# Notebook: nanobody designs against the bacterial protein MarA

Target, multiple antibiotic resistance protein MarA (possibly one domain of it): MTRDERIVYELPMWIEENINSPLKIQEVALRAGYSKWHIQRMFARVMSITLAEYIRNRKLNLAAESLIYSSNSIIEISLDYGFTSQQAFTRAFVKYYQVPPAVYRRVNKRFNN

Starting nanobody, numbered sequentially along the chain: QVQLVESGGGLVQAGGSLRLSCTASGYPLIVLDMAWYRQAPGKERELVAAITSNGRTRYADSVKGRFTISRDNTKNTVSLQMDSLKPEDTAVYYCNADDVVLPASRGRNFWGQGTQVTVSS

In silico complex, binder last:
Amino acid sequence: MTRDERIVYELPMWIEENINSPLKIQEVALRAGYSKWHIQRMFARVMSITLAEYIRNRKLNLAAESLIYSSNSIIEISLDYGFTSQQAFTRAFVKYYQVPPAVYRRVNKRFNN
Amino acid sequence: QVQLVESGGGLVQAGGSLRLSCTASGYPLIVLDMAWYRQAPGKERELVAAITSNGRTRYADSVKGRFTISRDNTKNTVSLQMDSLKPEDTAVYYCNADDVVLPASRGRNFWGQGTQVTVSS
């Protein structure tokens, strides 16, 4: 396994473990043993999106899960995933999922219990 | 590019067990929704089991209680444990992956080449 291949598998797992913490690209690069620019280049090549975009989209994926499988308020969920306000969260969510978070919850909630 | 490689198929007696594996390369498994499909001769391909990137599972009614899907993100591998096998489980089994972090307009879906499972009576 090449060094670049190792990063493709390890970095997303590390990001997942730290998704609820402030993540800085420089800290991620340091822990992986690479320069910030090297990480961003490799990541964009493999994933076809920027590292920042990946982190935001992954946070939105996890927030969407919370909307379906918890009764946490939308403001609580937005704060849990590091958005500065509910309004910022809602804009990003609508841009990605094409529906507001409240609608997403209502349509996709599978169980009342 | 994601490459999905299935293994673990073969011939087994009814009532026996097999464990299928699907290894992803070139892309992190942790952001893939994974599934196993199967296709028997003369039939359409059907969903057998699915596991989301967040670990939630779903099964076809015909395999519930007998098959178990699991993922190991550190090995970049998804597995299908198949117990209490029946002749009607005979099929080519395919691994399927769907990327969950790309915008919906850019969707990424990938298929493996398939592995044969044959259950004799």

The structures, contacts and outcomes below were all computed by a structure prediction model, not measured, and real binding may differ.

## 1. p.Pro28Lys

The first design changed one residue in CDR1 of the nanobody. In the start, Pro28 sat against Val8, Pro12 and Met47 of MarA. The mutant scored far below the start, which stayed the running best. The model no longer settled on a placement for the loop residue. Lysine probably suited this spot poorly because its charge would have to sit among largely nonpolar side chains.

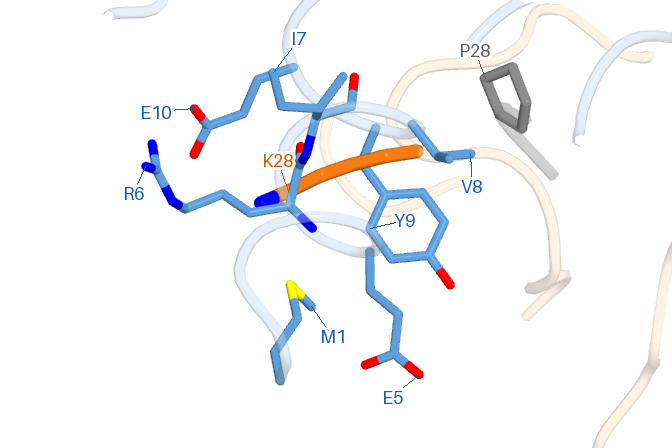
Close-up of p.Pro28Lys laid onto the earlier design's pose, with the old side chain gray, the new one orange and target residues, including Val8 and Tyr9, blue. These views use one predicted model apiece and draw its polar contacts as dashes; the text goes by what most predictions agree on, which may be fewer bonds.

## 2. p.Ser53Asp

This design altered CDR2, where the binder's Ser53 made only slight contact with the target's Arg58. By the model, the mutant was about as likely to bind as the start, so it was not carried forward. Asp53 formed a salt bridge with Arg58, and the binder's Pro103 now rested on Tyr96, but neighboring Asn54 lost its hydrogen bond to Arg58. The new charge pairing may simply have been offset by that loss.

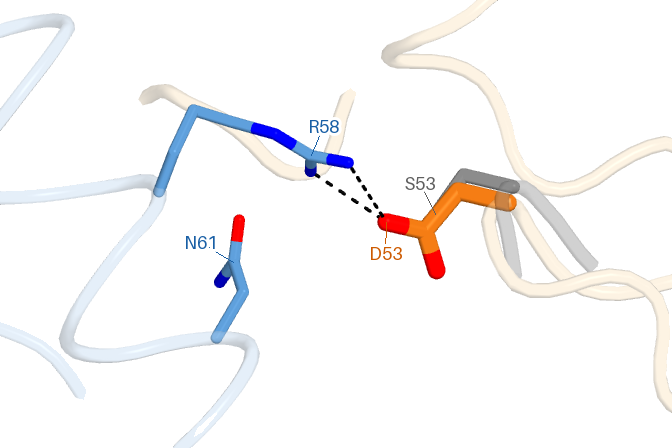
Close-up of p.Ser53Asp with target residues Arg58 and Asn61.

## 3. p.Ile30Tyr, p.Asn54Asp, p.Val101Gln and p.Arg106Thr

Four mutations were made together. In the running best, Ile30 (CDR1) lay against Pro12, Met13 and Glu16 of MarA, while Asn54 (CDR2) hydrogen-bonded to Arg58 and Glu65. In CDR3, Val101 touched Ile49 and Tyr54 and Arg106 hydrogen-bonded to the backbone of Ser48. The combination was a far poorer predicted binder and was dropped. None of the four new residues was placed reliably. One likely contributor was Asp54, whose negative charge would have faced Glu65, but the mutations cannot be separated.

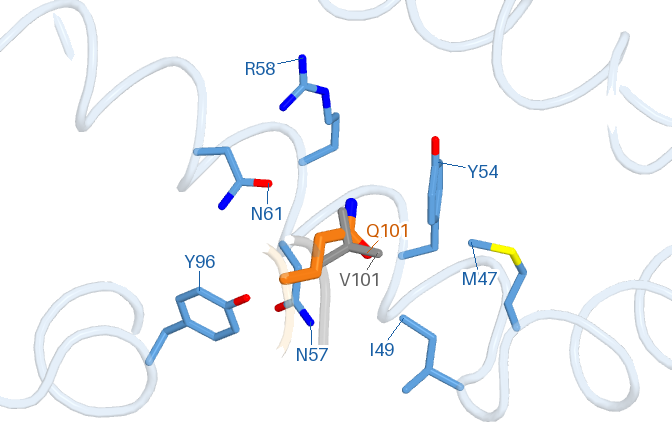
Close-up of p.Val101Gln laid onto the earlier design's pose, with target residues including Ile49, Tyr54 and Asn57.

## 4. p.Pro28Gly, p.Asn54Asp, p.Leu102Ser and p.Pro103Phe

Here Pro28 and Asn54, with the contacts already described, were changed along with two CDR3 residues. Leu102 had rested on the target's Ile49 and bonded through its backbone to Tyr96; Pro103 had only grazed Tyr96. The set was predicted to impair binding severely, and the start remained the running best. The model gave no dependable contacts for the new residues. Ser102, small and polar, probably offered Ile49 too little nonpolar surface, though its share of the loss is unknown.

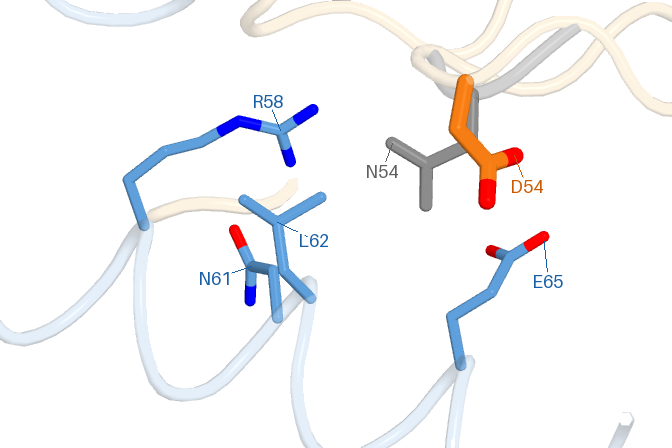
Close-up of p.Asn54Asp laid onto the earlier design's pose, with target residues Arg58, Asn61, Leu62 and Glu65.

## 5. p.Ile30His, p.Asn54Phe, p.Val101Phe and p.Arg106Asn

The same four binder positions as in design 3 received different side chains. They still began with Ile30 on Pro12, Met13 and Glu16, Asn54 bonded to Arg58 and Glu65, Val101 against Ile49 and Tyr54, and Arg106 bonded to the Ser48 backbone. Predicted affinity decreased sharply, and nothing was kept. Again the predicted interface was too uncertain to read. Phe54 could not have replaced asparagine's side-chain hydrogen bonds, a plausible part of the drop.

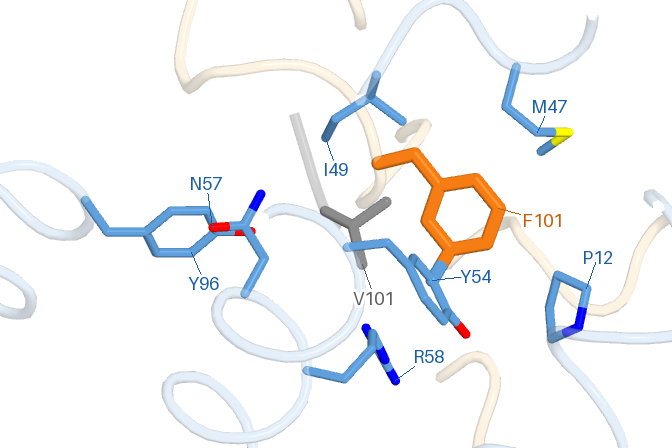
Close-up of p.Val101Phe with target residues including Ile49, Tyr54 and Asn57.

## 6. p.Val100Leu

This was a single mutation in CDR3. Val100 touched the target's Asn61 and used its backbone to hydrogen-bond to Asn61 and Tyr96. The leucine design scored far below the running best, which did not change. Its contacts could not be assigned with confidence. Leucine is also nonpolar, so polarity does not explain the fall; its larger size may have been hard to accommodate, but the contacts do not show this.

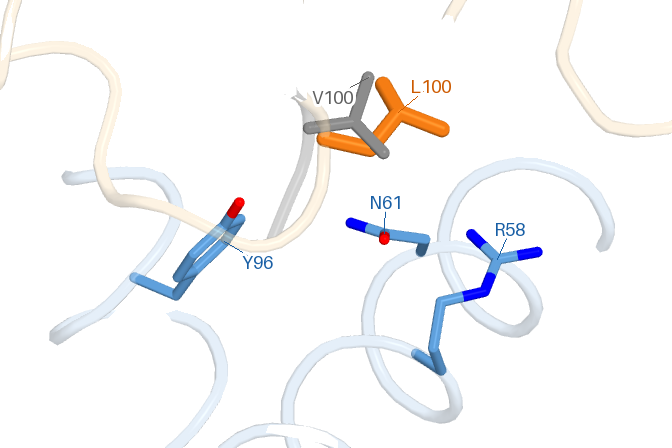
Close-up of p.Val100Leu with target residues Arg58, Asn61 and Tyr96.

## 7. p.Ser53Val and p.Ala104Arg

Two loops were changed at once: Ser53 in CDR2, which lightly met Arg58, and Ala104 in CDR3, which had no steady contact with MarA. The pair was a better predicted binder than the start and became the running best. Arg104 lay across Tyr96 and Tyr97, while Val53 made only light contact with Arg58 and Asn61. Two backbone hydrogen bonds disappeared, from Val100 to Asn61 and from Val101 to Tyr96. A positively charged arginine against two aromatic rings is a likely source of the gain, but the mutations were not tested apart.

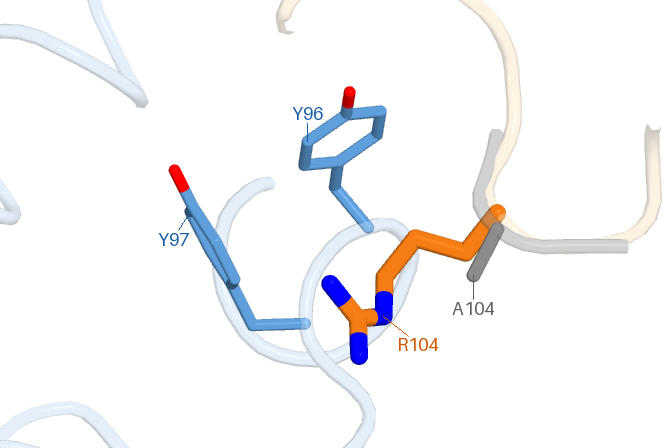
Close-up of p.Ala104Arg with target residues Tyr96 and Tyr97.

## 8. p.Arg108Thr

Another CDR3 residue was changed on its own. Arg108 had brushed against the target's Tyr96. The threonine design was more likely to bind, by the model, and replaced the running best. Thr108 itself made no steady contact, but nearby Arg104 gained a hydrogen bond to Tyr96. Removing a second large, positively charged side chain may have let Arg104 use that tyrosine more fully.

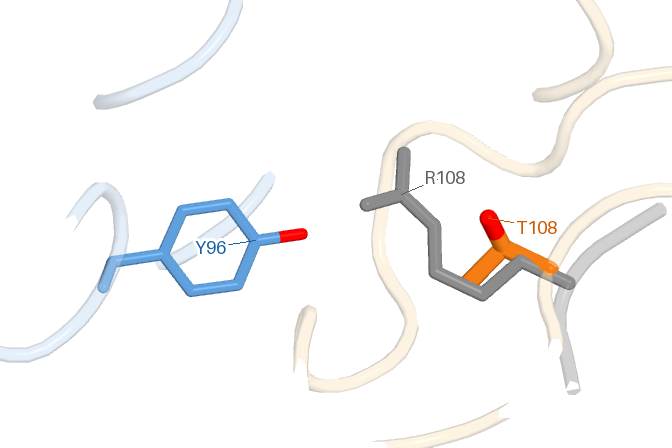
Close-up of p.Arg108Thr with target residue Tyr96.

## 9. p.Val53Leu, p.Asn54Tyr, p.Val101Leu and p.Leu102Gly

Two mutations fell in CDR2 and two in CDR3. Val53 made light contact with Arg58 and Asn61, and Asn54 still bonded to Arg58 and Glu65. Val101 now reached Ile49, Tyr54, Asn57 and Arg58, with a backbone bond to Asn57, while Leu102 kept only its backbone bond to Tyr96. The design was predicted to bind far less well, so design 8 was retained. No new contact could be trusted. Tyr54 may have been too bulky for asparagine's place, but four simultaneous mutations leave the cause open.

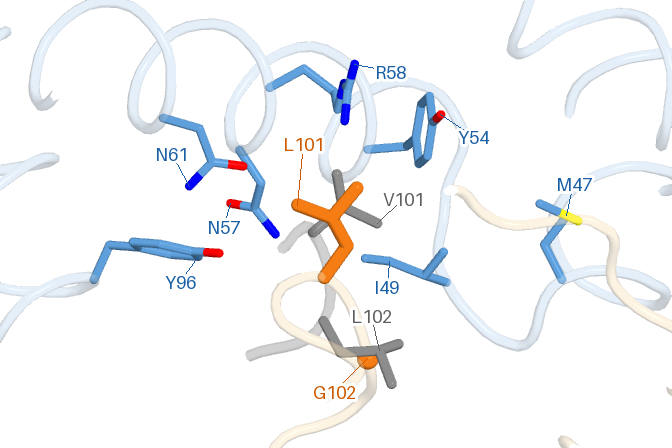
Close-up of p.Val101Leu and p.Leu102Gly with target residues including Ile49, Asn57 and Tyr96.

## 10. p.Arg56Lys and p.Arg106Lys

Both mutations exchanged arginine for lysine, preserving positive charge. Arg56 in CDR2 formed a salt bridge with Glu65 and lay on Tyr69; Arg106 in CDR3 bonded to the Ser48 backbone. Predicted affinity decreased greatly, and neither lysine was adopted. Lys106 kept its hydrogen bond and Val100 regained one to Asn61, but Lys56 touched Glu65 and Tyr69 without the salt bridge. Losing that charge pairing may have contributed, yet it hardly accounts for so large a fall.

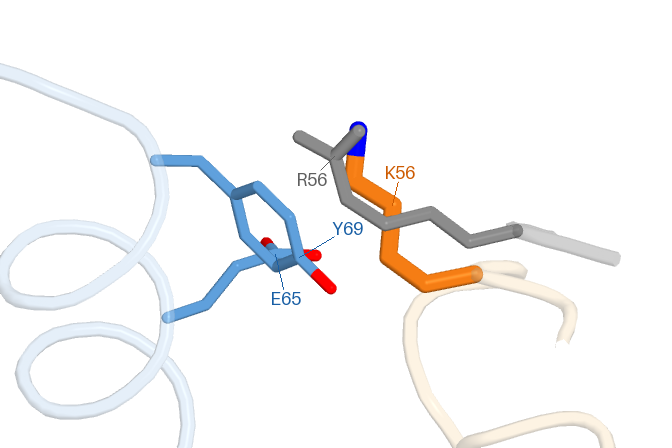
Close-up of p.Arg56Lys with target residues Glu65 and Tyr69.

## 11. p.Pro28Leu and p.Arg106Phe

One mutation replaced Pro28, seated on Val8, Pro12 and Met47 of MarA; the other replaced Arg106, bonded to the Ser48 backbone. Together they made a far poorer predicted binder, leaving the running best unchanged. The model could not place either new side chain convincingly. Phenylalanine has no polar group with which to replace arginine's hydrogen bond, a probable handicap, though the effect of Leu28 was not isolated.

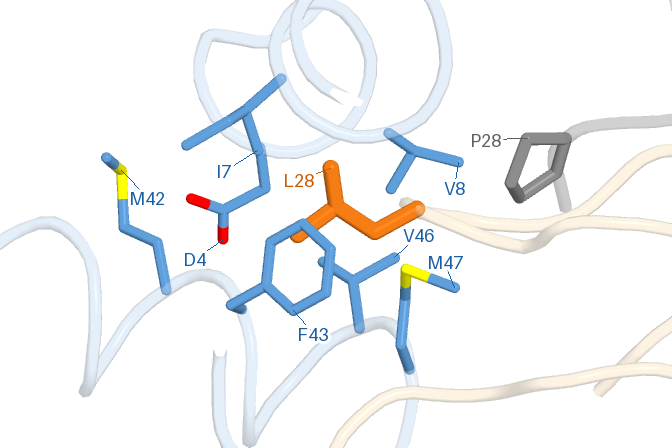
Close-up of p.Pro28Leu laid onto the earlier design's pose, with target residues including Val8, Val46 and Met47.

## 12. p.Asp98Glu, p.Asp99Asn, p.Leu102Phe and p.Thr108Arg

All four mutations lay in CDR3. Asp98, Asp99 and Thr108 had no steady contact with the target, and Leu102 had only its backbone bond to Tyr96. The combination was predicted to improve binding and became the running best. Phe102 kept that bond and added contact with Ser48 and Ile49. Arg108 hydrogen-bonded to Tyr96 as Arg104 gave up its own bond there; Tyr27 gained one to the Met47 backbone, and Val100 one to Asn61. Positions 98 and 99 remained clear of MarA. Phenylalanine's larger nonpolar surface probably helped at Ile49, although the credit cannot be divided.

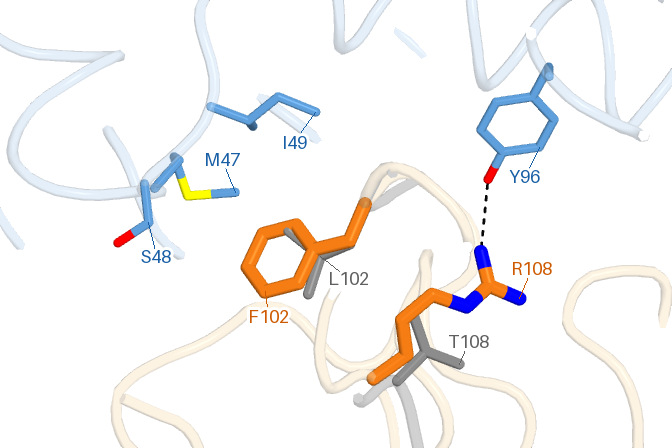
Close-up of p.Leu102Phe and p.Thr108Arg with target residues Met47, Ser48, Ile49 and Tyr96.

## 13. p.Tyr27His, p.Pro28Phe, p.Ile30Arg and p.Phe102Val

Three CDR1 residues and one in CDR3 were replaced. Tyr27 touched Met47 and bonded to its backbone, Pro28 covered Val8, Pro12 and Met47, Ile30 met Met13 and Glu16, and Phe102 rested on Ser48 and Ile49. The mutant scored far below design 12, which was kept. Its interface was not reliably resolved. Arg30 would have brought charge against nonpolar Met13, a possible cost even with Glu16 nearby, but the other changes confound this.

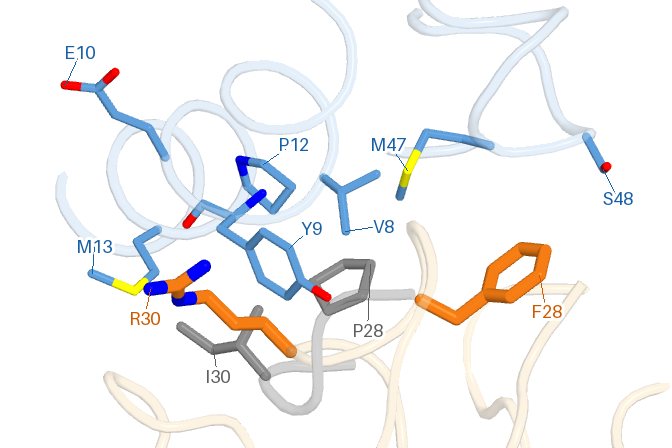
Close-up of p.Pro28Phe and p.Ile30Arg laid onto the earlier design's pose, with target residues including Val8, Pro12 and Met13.

## 14. p.Tyr27Lys, p.Val31Thr, p.Asn54Tyr and p.Arg56Tyr

This design changed two residues in each of CDR1 and CDR2. Tyr27 held Met47, Val31 lay on the target's Tyr54, the binder's Asn54 bonded to Arg58 and Glu65, and Arg56 paired with Glu65 beside Tyr69. It was much less likely to bind, by the model, and was set aside. No replacement contact was clear. Tyr56 lacks the positive charge that had matched Glu65, probably one cost among several.

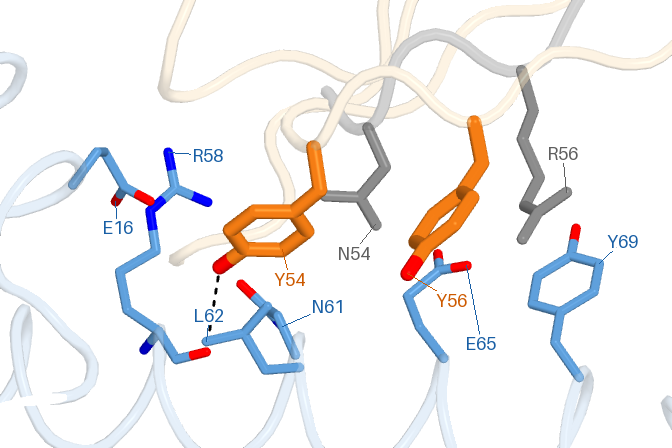
Close-up of p.Asn54Tyr and p.Arg56Tyr with target residues including Arg58, Glu65 and Tyr69.

## 15. p.Tyr27Leu, p.Val53Thr, p.Arg104His and p.Arg106Lys

The four mutations spanned all three CDRs. Tyr27 contacted Met47 and its backbone, Val53 lightly met Arg58, Arg104 covered Tyr96 and Tyr97, and Arg106 bonded to the Ser48 backbone. Predicted binding was impaired severely, and design 12 stayed in place. The new side chains had no trustworthy positions. Leu27 has no hydroxyl to restore tyrosine's hydrogen bond, which may explain part of the loss.

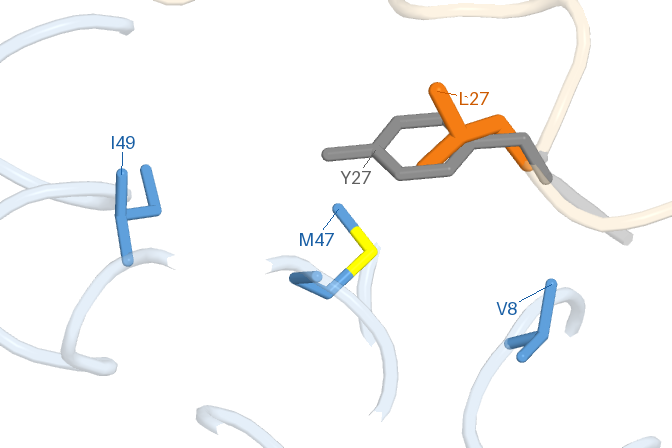
Close-up of p.Tyr27Leu with target residues Val8, Met47 and Ile49.

## 16. p.Asn54Tyr, p.Arg56Lys, p.Val101Leu and p.Arg104Pro

Two CDR2 and two CDR3 residues were exchanged. Asn54 and Arg56 both engaged Glu65, with Asn54 also bonded to Arg58; Val101 sat among Ile49, Tyr54, Asn57 and Arg58, and Arg104 lay on Tyr96 and Tyr97. The result was a far poorer predicted binder than the running best, which was retained. The contacts were again unresolved. Proline could not supply arginine's long, charged side chain beside the two tyrosines, a likely but unseparated penalty.

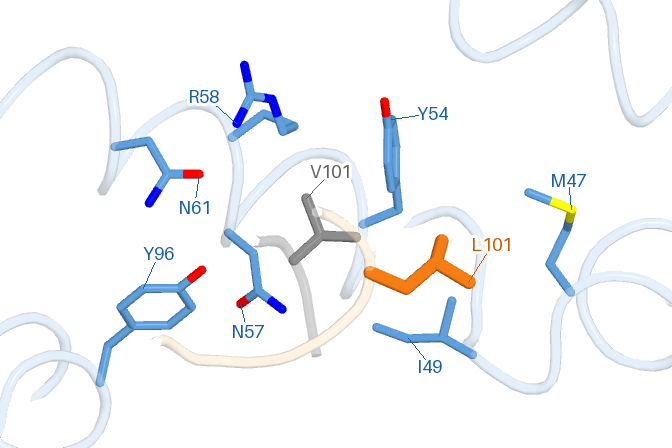
Close-up of p.Val101Leu with target residues including Ile49, Tyr54 and Asn57.

## 17. p.Ile30Leu and p.Arg56Tyr

This design paired a conservative CDR1 mutation with a larger change in CDR2. Ile30 touched Met13 and Glu16; Arg56 formed its salt bridge with Glu65 and contacted Tyr69. The pair scored below design 12, a clear but not extreme decrease, and was not adopted. Leu30 reached Pro12, Met13 and Glu16, whereas Tyr56 kept only Tyr69. Thr52 gained a hydrogen bond to Glu65, but Asp33 now sat near that like-charged residue. Contacts from Asn76 to Tyr9 and from the Val100 backbone to Asn61 were lost. The missing Arg56 charge pairing was the likeliest weakness.

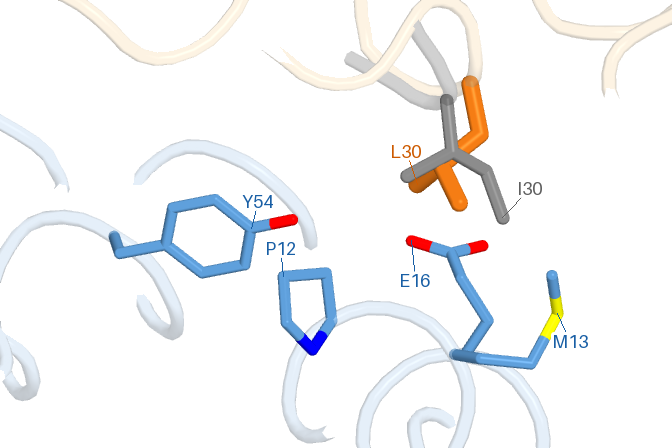
Close-up of p.Ile30Leu with target residues Pro12, Met13, Glu16 and Tyr54.

## The best design

Design 12 was the overall best, and its predicted binding was far better than the start's. It differed by p.Ser53Val, p.Asp98Glu, p.Asp99Asn, p.Leu102Phe and p.Ala104Arg; position 108 had returned to arginine.

Final nanobody: QVQLVESGGGLVQAGGSLRLSCTASGYPLIVLDMAWYRQAPGKERELVAAITVNGRTRYADSVKGRFTISRDNTKNTVSLQMDSLKPEDTAVYYCNAENVVFPRSRGRNFWGQGTQVTVSS

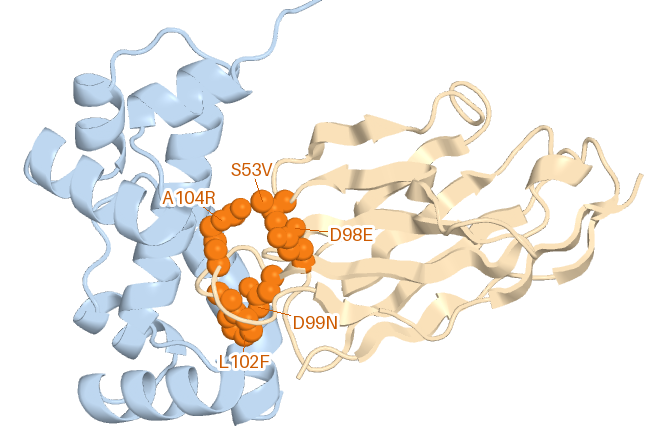
The whole final complex, with the target pale blue, the binder pale orange and the side chains that differ from the start shown as orange spheres.

## What MarA wants from this binder

The predictions favor a compact nonpolar CDR1 contact: Pro28 on Val8, Pro12 and Met47, with Ile30 and Val31 alongside. Lysine at 28 failed alone in the model; glycine, leucine and phenylalanine there appeared only in losing combinations. Tyr27 is worth keeping for its contact with Met47, though its replacements were never tested singly.

In CDR2, the predictions favor Asn54 for Arg58 and Glu65, and Arg56 for its charge pairing with Glu65. Aspartate, phenylalanine and tyrosine at 54, and lysine and tyrosine at 56, all came in losing groups, so their individual costs remain uncertain. Position 53 seems more tolerant: aspartate was nearly neutral, and valine was part of an improvement.

In CDR3, Val100 should stay, since leucine alone was strongly disfavored. Val101 is also best left alone, with less certainty. An aromatic, nonpolar Phe102 suits Ser48 and Ile49, and Arg104 suits Tyr96 and Tyr97, though both arrived with other mutations. Arg106 is the safer choice for the Ser48 backbone; lysine kept that bond, but only in designs that lost. Position 108 depends on its surroundings: threonine helped in one background, while arginine returned within a better combination.

Above all, the predictions caution against charge in the nonpolar CDR1 contact, negative charge facing Glu65, and swaps that forfeit the hydrogen bonds of Asn54 or Arg106.